The target is a DHHA1 domain-containing protein from a Flavobacteriales bacterium.

Target sequence: MNYGLSVKGVRLAAFFMERPDRVKISMRSKGLLPVDRFLSAHFDGGGHANAAGGQSTAPLPEVVARFMELLPSFIAAHPE

Starting antibody Fv, numbered sequentially along each chain: VH: DVQLQESGPSLVKPSQTLSLTCSVTGDSITRGGWSWIRKFPGNRLEYMGYVNSAGKTYYNPSLKSRISITRDTSKNQYYLDLNSVTTEDTATYYCANRFKDYWGQGTLVTVSA VL: DIVLTQSPATLSVTPGNSVSLSCRASQSIGSFLHWYQQKSHESPRLLIKAASKLVSGIPSRFSGSGSGTDFTLSINSVETEDFGMYFCQQYLEPIVTFGGGTKLEIK

Folding the sequences together gives this model.
């Protein structure tokens, strides 16, 4: 499941992939938003500032809902 | 169903290494993040660091040269090593999950000559 | 490093009265703030997540508000079981930080 977002000039994409035991998350961004810190802080992840991965053992609908809940606040706390 | 339990010495001498074990049941330490947190006698909490599912560690900068967090996935345990302790390291040490509200009961470690 | 400043350090209250506890962040943390309770000889217990979301099983007399840098935990009609320490925690970054705590004690 793929999402593309643009918030005040911040462009990012997120991909959610179901696995037997977890949901895997991949994020890419343009600009200064540190998606690696978002995923490491909230989704057991890491990577590079513009290309990072994460994961969760929660069901996919719950993972997506939590992701969409947290991301706007994270973007607001990291203004460009 | 998830339980975390700290174990290790209750007394450590200054300049030695404080070593603690967290035993986890009901969840795999290969998933999520697993933390060490301590509470000083004055009720101040300090987050020490965590290890994530990939084995990458994140440490509080105030401890960066003294702390090591490791794990043994075959035993479902993770560990704290804190080097060169002083009496200021006397605290109750908790293991906890980084992403869910799971805490151990805590273990008091006193650093005294 | 994100510093959380809690006030007051100690709050004495007669059971039945209502109280508010303050937590201020040194920079904007959005809504990335948790409130914990810790009673003597117990591990911390999560009360409020994401500044305002009451955790399942926590009494409805607890509530949280605020965003950015200024946050409040409110306890409506304090009960004797509520006495203990209260900590705010920011989780915006991989390394979290805690406030200095507020001790809630009987007047």
């Amino acid at each position: 499941m793929n999402y593309g977002l643009s918030v005040k000039g911040v462009r990012l994409a997120a991909f959610f992939m179901e696995r037997p035991d977890r949901v895997k998350i991949s994020m890419r961004s343009k600009g200064l938003l540190p998606v690696d810190r978002f995923l490491s802080a909230h989704f057991d992840g890491g990577g590079h500032a513009n290309a990072a991965g994460g994961q969760s053992t929660a069901p996919l609908p719950e993972v997506v809902a939590r992701f969409m809940e947290l991301l706007p606040s994270f973007i607001a706390a990291h203004p460009e | 169903d998830v339980q975390l339990q700290e174990s290790g010495p209750s007394l450590v001498k200054p300049s030695q290494t404080l070593s603690l074990t967290c035993s986890v049941t009901g969840d795999s330490i290969t998933r999520g993040g697993w933390s060490w947190i301590r509470k000083f006698p004055g009720n101040r909490l300090e987050y020490m660091g965590y290890v994530n599912s990939a084995g990458k560690t994140y440490y509080n900068p105030s401890l960066k040269s003294r702390i090591s967090i490791t794990r043994d996935t075959s035993k479902n345990q993770y560990y704290l090593d804190l080097n060169s302790v002083t009496t200021e390291d006397t605290a109750t040490y908790y293991c906890a999950n980084r992403f869910k509200d799971y805490w151990g009961q805590g273990t008091l470690v006193t650093v005294s000559a | 490093d994100i510093v959380l400043t809690q006030s007051p350090a100690t709050l004495s209250v007669t059971p039945g009265n209502s109280v508010s506890l303050s937590c201020r962040a040194s920079q904007s943390i959005g809504s990335f703030l948790h409130w914990y309770q810790q009673k003597s000889h117990e591990s911390p217990r999560l009360l409020i997540k994401a500044a305002s979301k009451l955790v399942s099983g926590i009494p409805s007399r607890f509530s949280g508000s605020g965003s950015g840098t200024d946050f409040t935990l409110s306890i409506n009609s304090v009960e004797t079981e509520d006495f203990g320490m209260y900590f705010c925690q920011q989780y915006l970054e991989p390394i979290v930080t805690f406030g200095g705590g507020t001790k809630l004690e009987i007047k």

All structures and effects described here are computed predictions, plausible but untested by experiment.

## Design 1

Should light G30D and light Y91S go into the affinity-maturation round?

Prediction: Optional; binding seems about the same, so the starting antibody remains the current lead. Light D30 hydrogen-bonds to target S73, which glycine only grazed, but light S91 gives up the tyrosine's packing against target H42. Heavy Y50 and Y58 also lose hydrogen bonds to the target backbone, while heavy R98 gains one. Gains and losses may cancel.

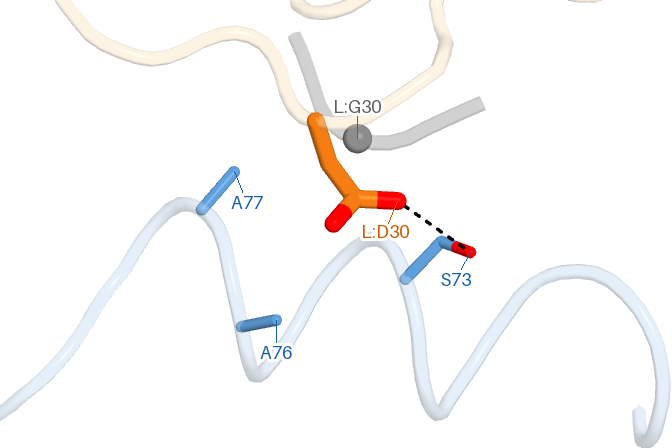
Light G30D, with the old residue in gray, the new in orange, and target S73, A76 and A77 in blue. Dashes in these pictures mark polar contacts in a single prediction; some don't hold up in repeat predictions, and the text doesn't count them.

## Design 2

Is heavy R31Y with heavy F99Y affinity-enhancing, affinity-reducing or affinity-neutral?

Prediction: Affinity-enhancing, and this becomes the current lead. In CDR-H1, heavy Y31 rests against target T57, as the arginine did, and adds a hydrogen bond to target D21. In CDR-H3, heavy Y99 keeps the phenylalanine's contacts with target H42 and D44, reaches A41, and hydrogen-bonds to the backbone of S40 and D44. Its hydroxyl plausibly adds polar anchoring without sacrificing the ring, though either mutation could supply the gain.

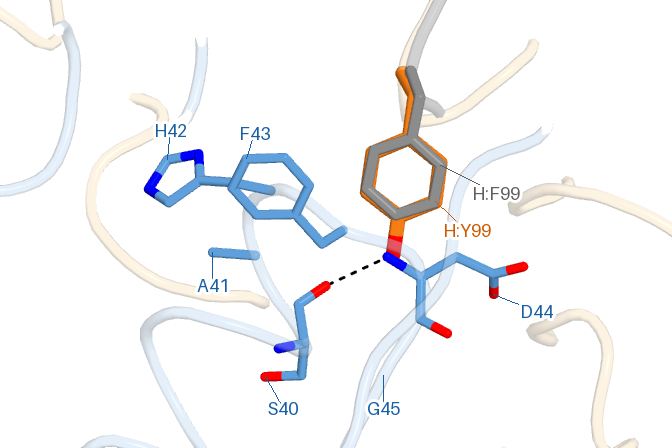
Heavy F99Y beside target S40 through G45.

## Design 3

How does heavy R98I with light Y91D look for binding?

Prediction: Poor; binding deteriorates sharply. In the current lead, heavy R98 hydrogen-bonds to the backbone of target A41, and light Y91 lies against target H42. The mutant cannot be placed reliably, so its contacts are unknown. Isoleucine's side chain cannot hydrogen-bond, and aspartate replaces a ring with a charge that is costly to bury; either might be responsible.

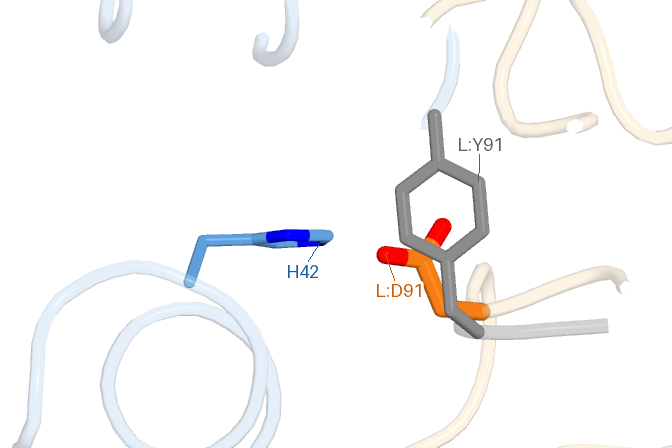
Light Y91D with target H42.

## Design 4

Should heavy Y58H and heavy Y99N be carried forward?

Prediction: No; they seem to undermine binding severely. Heavy Y58 leans on target S40 and bonds to the G45 backbone, whereas histidine only brushes S40. Heavy N99 keeps none of the tyrosine's steady contacts, and heavy Y31 and G32 lose hydrogen bonds too. The shorter side chains probably cannot span the gap, although both are polar.

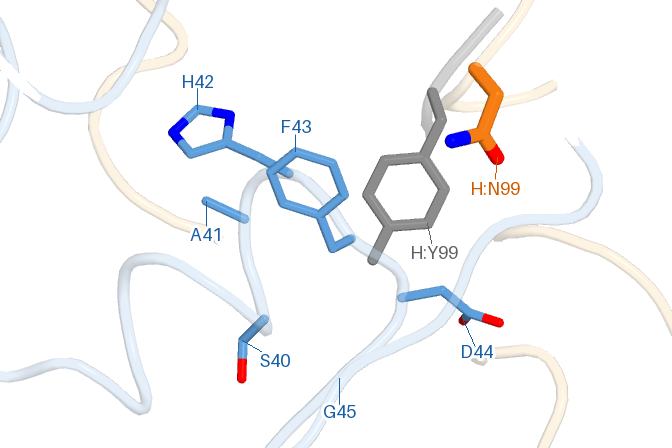
Heavy Y99N alongside target S40 through G45.

## Design 5

Which affinity category fits heavy S53Y with light Y91R?

Prediction: Strongly affinity-reducing. Heavy S53, in CDR-H2, hydrogen-bonds to target D44 and Q55, and a bulky tyrosine may not fit there. Light R91 puts a flexible, charged chain where a ring met target H42. These explanations are inferences, as no dependable bound structure emerges.

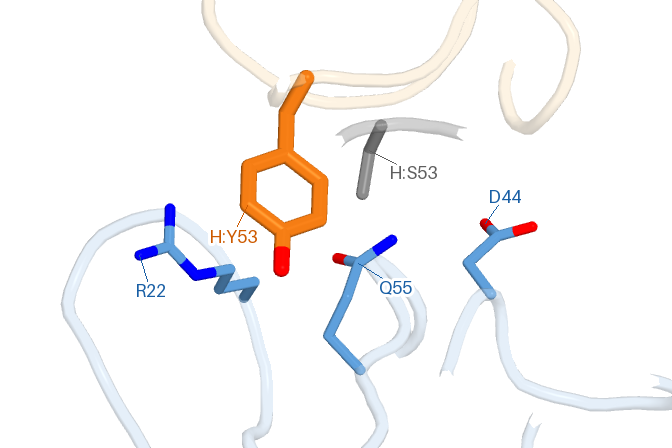
Heavy S53Y with target R22, D44 and Q55.

## Design 6

How does binding fare with heavy Y99S and light P94M?

Prediction: Poorly; it falls steeply. Serine lacks the ring and reach that let heavy Y99 cover target H42 and D44. Methionine removes a proline that touches target R37, S40 and A41 and probably stiffens CDR-L3. Where the new residues would sit is uncertain.

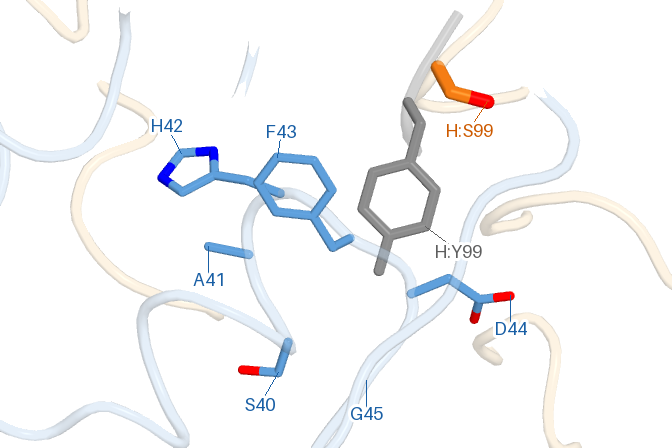
Heavy Y99S, overlaid on the earlier design's pose, with target S40 through G45.

## Design 7

Do heavy Y50T and light G30L belong in the maturation round?

Prediction: No; they seem to weaken binding greatly, leaving no clear binding orientation. Threonine is probably too short to reproduce heavy Y50's hydrogen bond to the target S40 backbone. Light G30 only skims target S73 and A77, and leucine might crowd them or strain the loop.

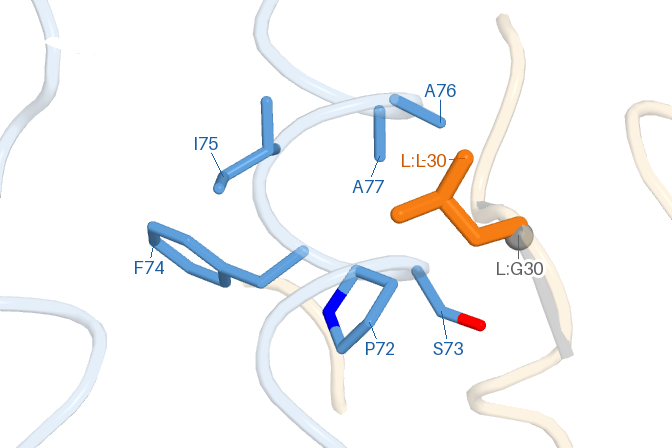
Light G30L, overlaid on the earlier design's pose, with target P72 through A77.

## Design 8

How would you categorise light F32I with light V96I?

Prediction: Affinity-enhancing, and both join the current lead. In CDR-L1, light I32 keeps the phenylalanine's packing against target L70 and S73 but drops H42 and F74. Light position 96 has no stable target contact before or after, and light L92 loses touch with target H78. The contacts do not explain the gain.

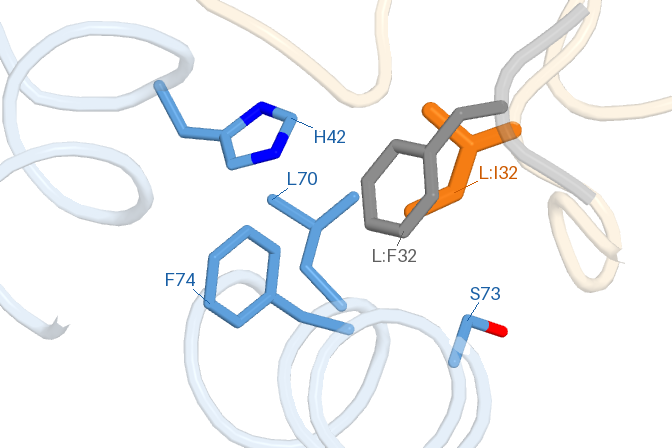
Light F32I with target H42, L70, S73 and F74.

## Design 9

How do heavy Y50F and heavy R98I look for binding?

Prediction: Poor; binding deteriorates markedly. Without its hydroxyl, heavy F50 loses the bond to the target S40 backbone and hardly meets that residue. Heavy I98 loses the arginine's hold on target A41. Heavy Y58 and Y99 also shed contacts, and new ones from heavy Y31 and N52 apparently cannot compensate. This stretch of target backbone seems to favor hydrogen-bond donors.

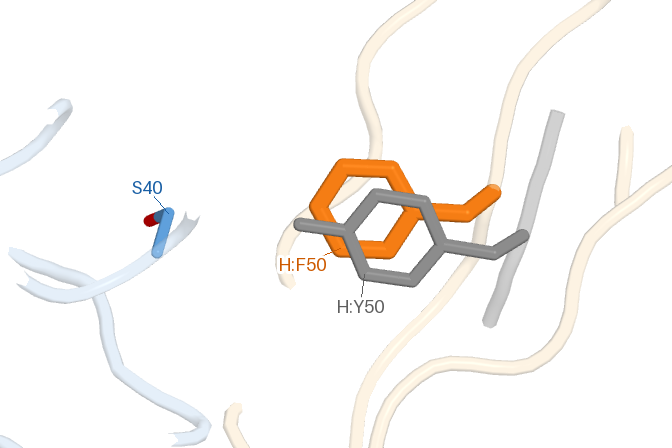
Heavy Y50F with target S40.

## Design 10

Should light I32Y and light P94L be adopted?

Prediction: No; they seem to undermine binding badly. Light I32 sits against target L70 and S73, and light P94 against target R37 and S40; their replacements cannot be located with confidence. Phenylalanine was accommodated at light 32, so suspicion falls on the added hydroxyl or, as in design 6, the missing proline.

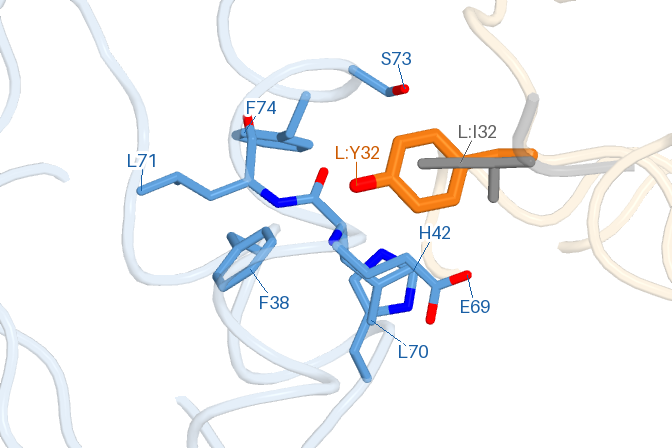
Light I32Y, overlaid on the earlier design's pose, near target H42, L70, S73 and F74.

## Design 11

Does heavy Y50Q with light E93K enhance affinity, reduce it or leave it alone?

Prediction: It reduces affinity greatly. Light E93 forms a salt bridge with target R37 and a hydrogen bond with target H78, and lysine would likely repel that arginine. Heavy Q50 may also fall short of the target S40 backbone that tyrosine reaches. The modelled complex is too uncertain to confirm either idea.

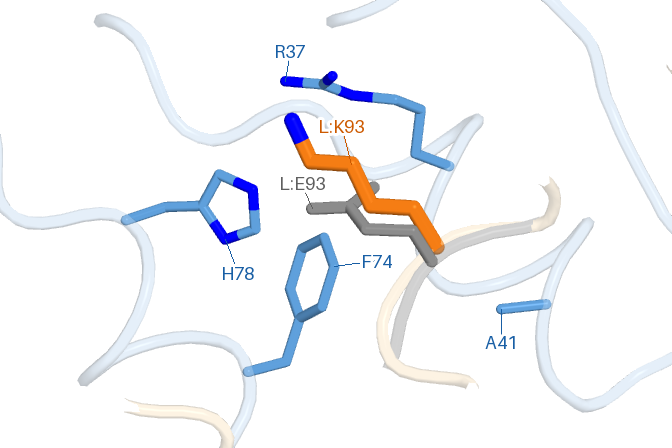
Light E93K, overlaid on the earlier design's pose, with target R37, A41, F74 and H78.

## Design 12

What is the binding outlook for heavy G32D with light Y91F?

Prediction: Poor; binding drops substantially. Light F91 still rests on target H42, but heavy D32 loses the glycine's backbone hydrogen bond to target D44, and heavy R98 no longer packs against target A41. An acid placed near target D44 is the likelier culprit, though neither mutation is tested alone.

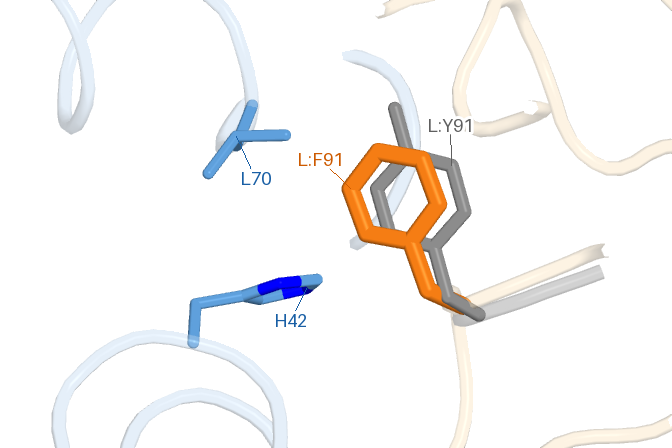
Light Y91F with target H42 and L70.

## Design 13

Should heavy K56S and light Q27M go into the maturation round?

Prediction: Yes; they seem to boost binding, and both enter the current lead. Heavy K56 has no lasting target contact, whereas serine hydrogen-bonds to the backbone of target G45. Light M27 packs against target A77, which glutamine only grazed. Heavy Y31 gains packing with target R22, while heavy Y99 and light L92 each lose a contact. A short donor plausibly suits the target's glycine-rich loop, and a nonpolar chain its alanine.

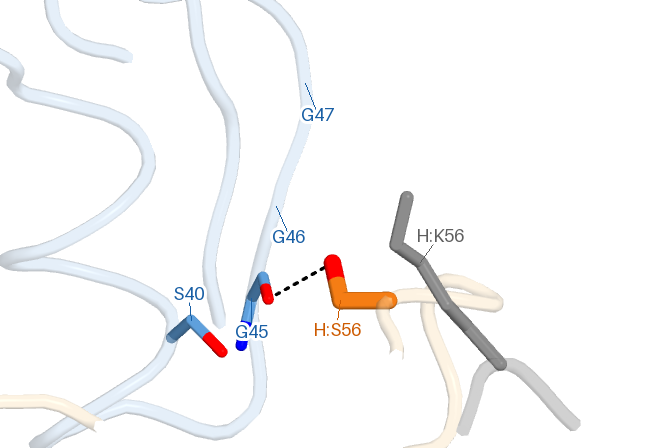
Heavy K56S with target S40, G45, G46 and G47.

## Design 14

In which affinity category does heavy Y31W with heavy R98L fall?

Prediction: Strongly affinity-reducing, with no trustworthy bound arrangement. In the current lead, heavy Y31 hydrogen-bonds to target R22 and lies against R22 and Q55; tryptophan is larger and lacks the hydroxyl. Leucine, like isoleucine earlier, cannot replace heavy R98's bond to the target A41 backbone. Either change could account for the decline.

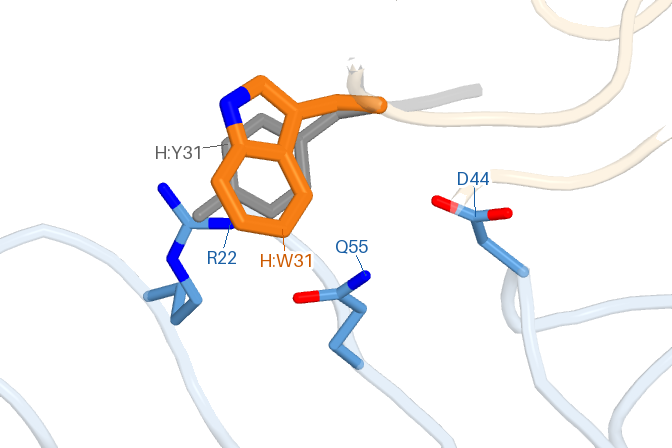
Heavy Y31W, overlaid on the earlier design's pose, with target R22, D44 and Q55.

## Design 15

How does heavy Y31H with heavy S53V look for binding?

Prediction: Poor; binding becomes much weaker. Heavy H31 touches target T57 instead of R22 and Q55. Heavy V53 keeps its own backbone bond to target D44, but trades the serine's side-chain bonds to D44 and Q55 for simple packing. Heavy G32 also loses its bond to target D44. Nonpolar contact appears a weak substitute on this polar patch.

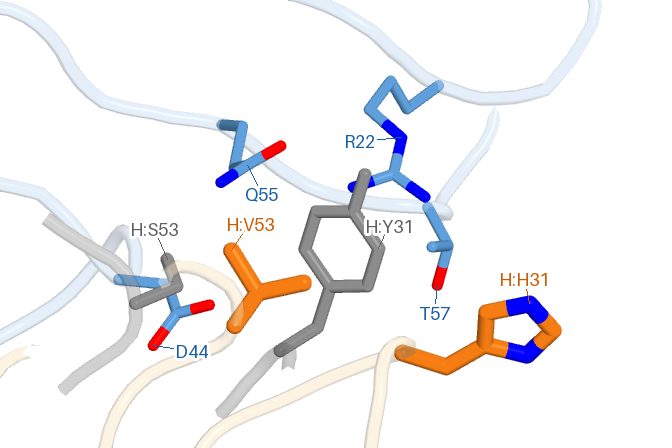
Heavy S53V and heavy Y31H with target R22, D44, Q55 and T57.

## What the predictions favor

The best overall is design 13, predicted to bind far better than the start. It carries heavy R31Y, K56S and F99Y with light Q27M, F32I and V96I.

Final sequence: VH: DVQLQESGPSLVKPSQTLSLTCSVTGDSITYGGWSWIRKFPGNRLEYMGYVNSAGSTYYNPSLKSRISITRDTSKNQYYLDLNSVTTEDTATYYCANRYKDYWGQGTLVTVSA VL: DIVLTQSPATLSVTPGNSVSLSCRASMSIGSILHWYQQKSHESPRLLIKAASKLVSGIPSRFSGSGSGTDFTLSINSVETEDFGMYFCQQYLEPIITFGGGTKLEIK

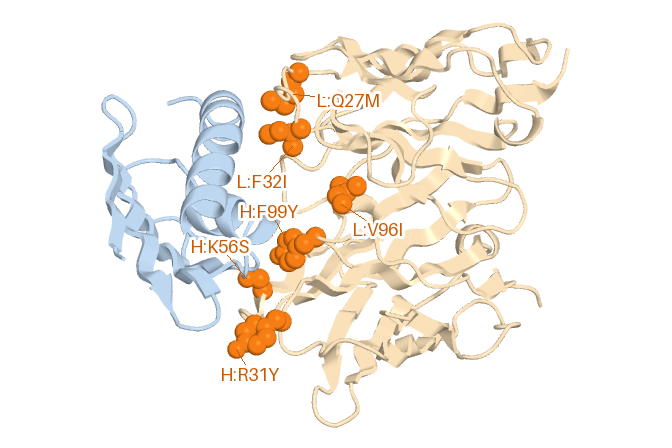
The final complex, with the target pale blue, the antibody pale orange and side chains that differ from the start as orange spheres.

Because the mutations come in pairs, preferences at single positions are inferences. On the heavy chain, the predictions favor hydrogen bonds to target S40 through G45, especially its backbone: tyrosines at 50 and 99, arginine at 98, serines at 53 and 56, and glycine at 32. Heavy Y31 engages target R22 and Q55, while heavy Y58 covers target R37 and S40.

On the light chain, they favor nonpolar M27, I32 and L92 against the target's helical surface from L70 to A77, and P94 beside target R37 and A41. Light E93 and K53 complement the charges of target R37 and E69. Light Y91 meets target H42, although serine is tolerated there in one pairing.

The predictions disfavor shortening the heavy-chain tyrosines, replacing donors at heavy 50, 53 or 98 with nonpolar groups, adding bulk at heavy 53, removing light P94, and placing like charges near target R37 or D44.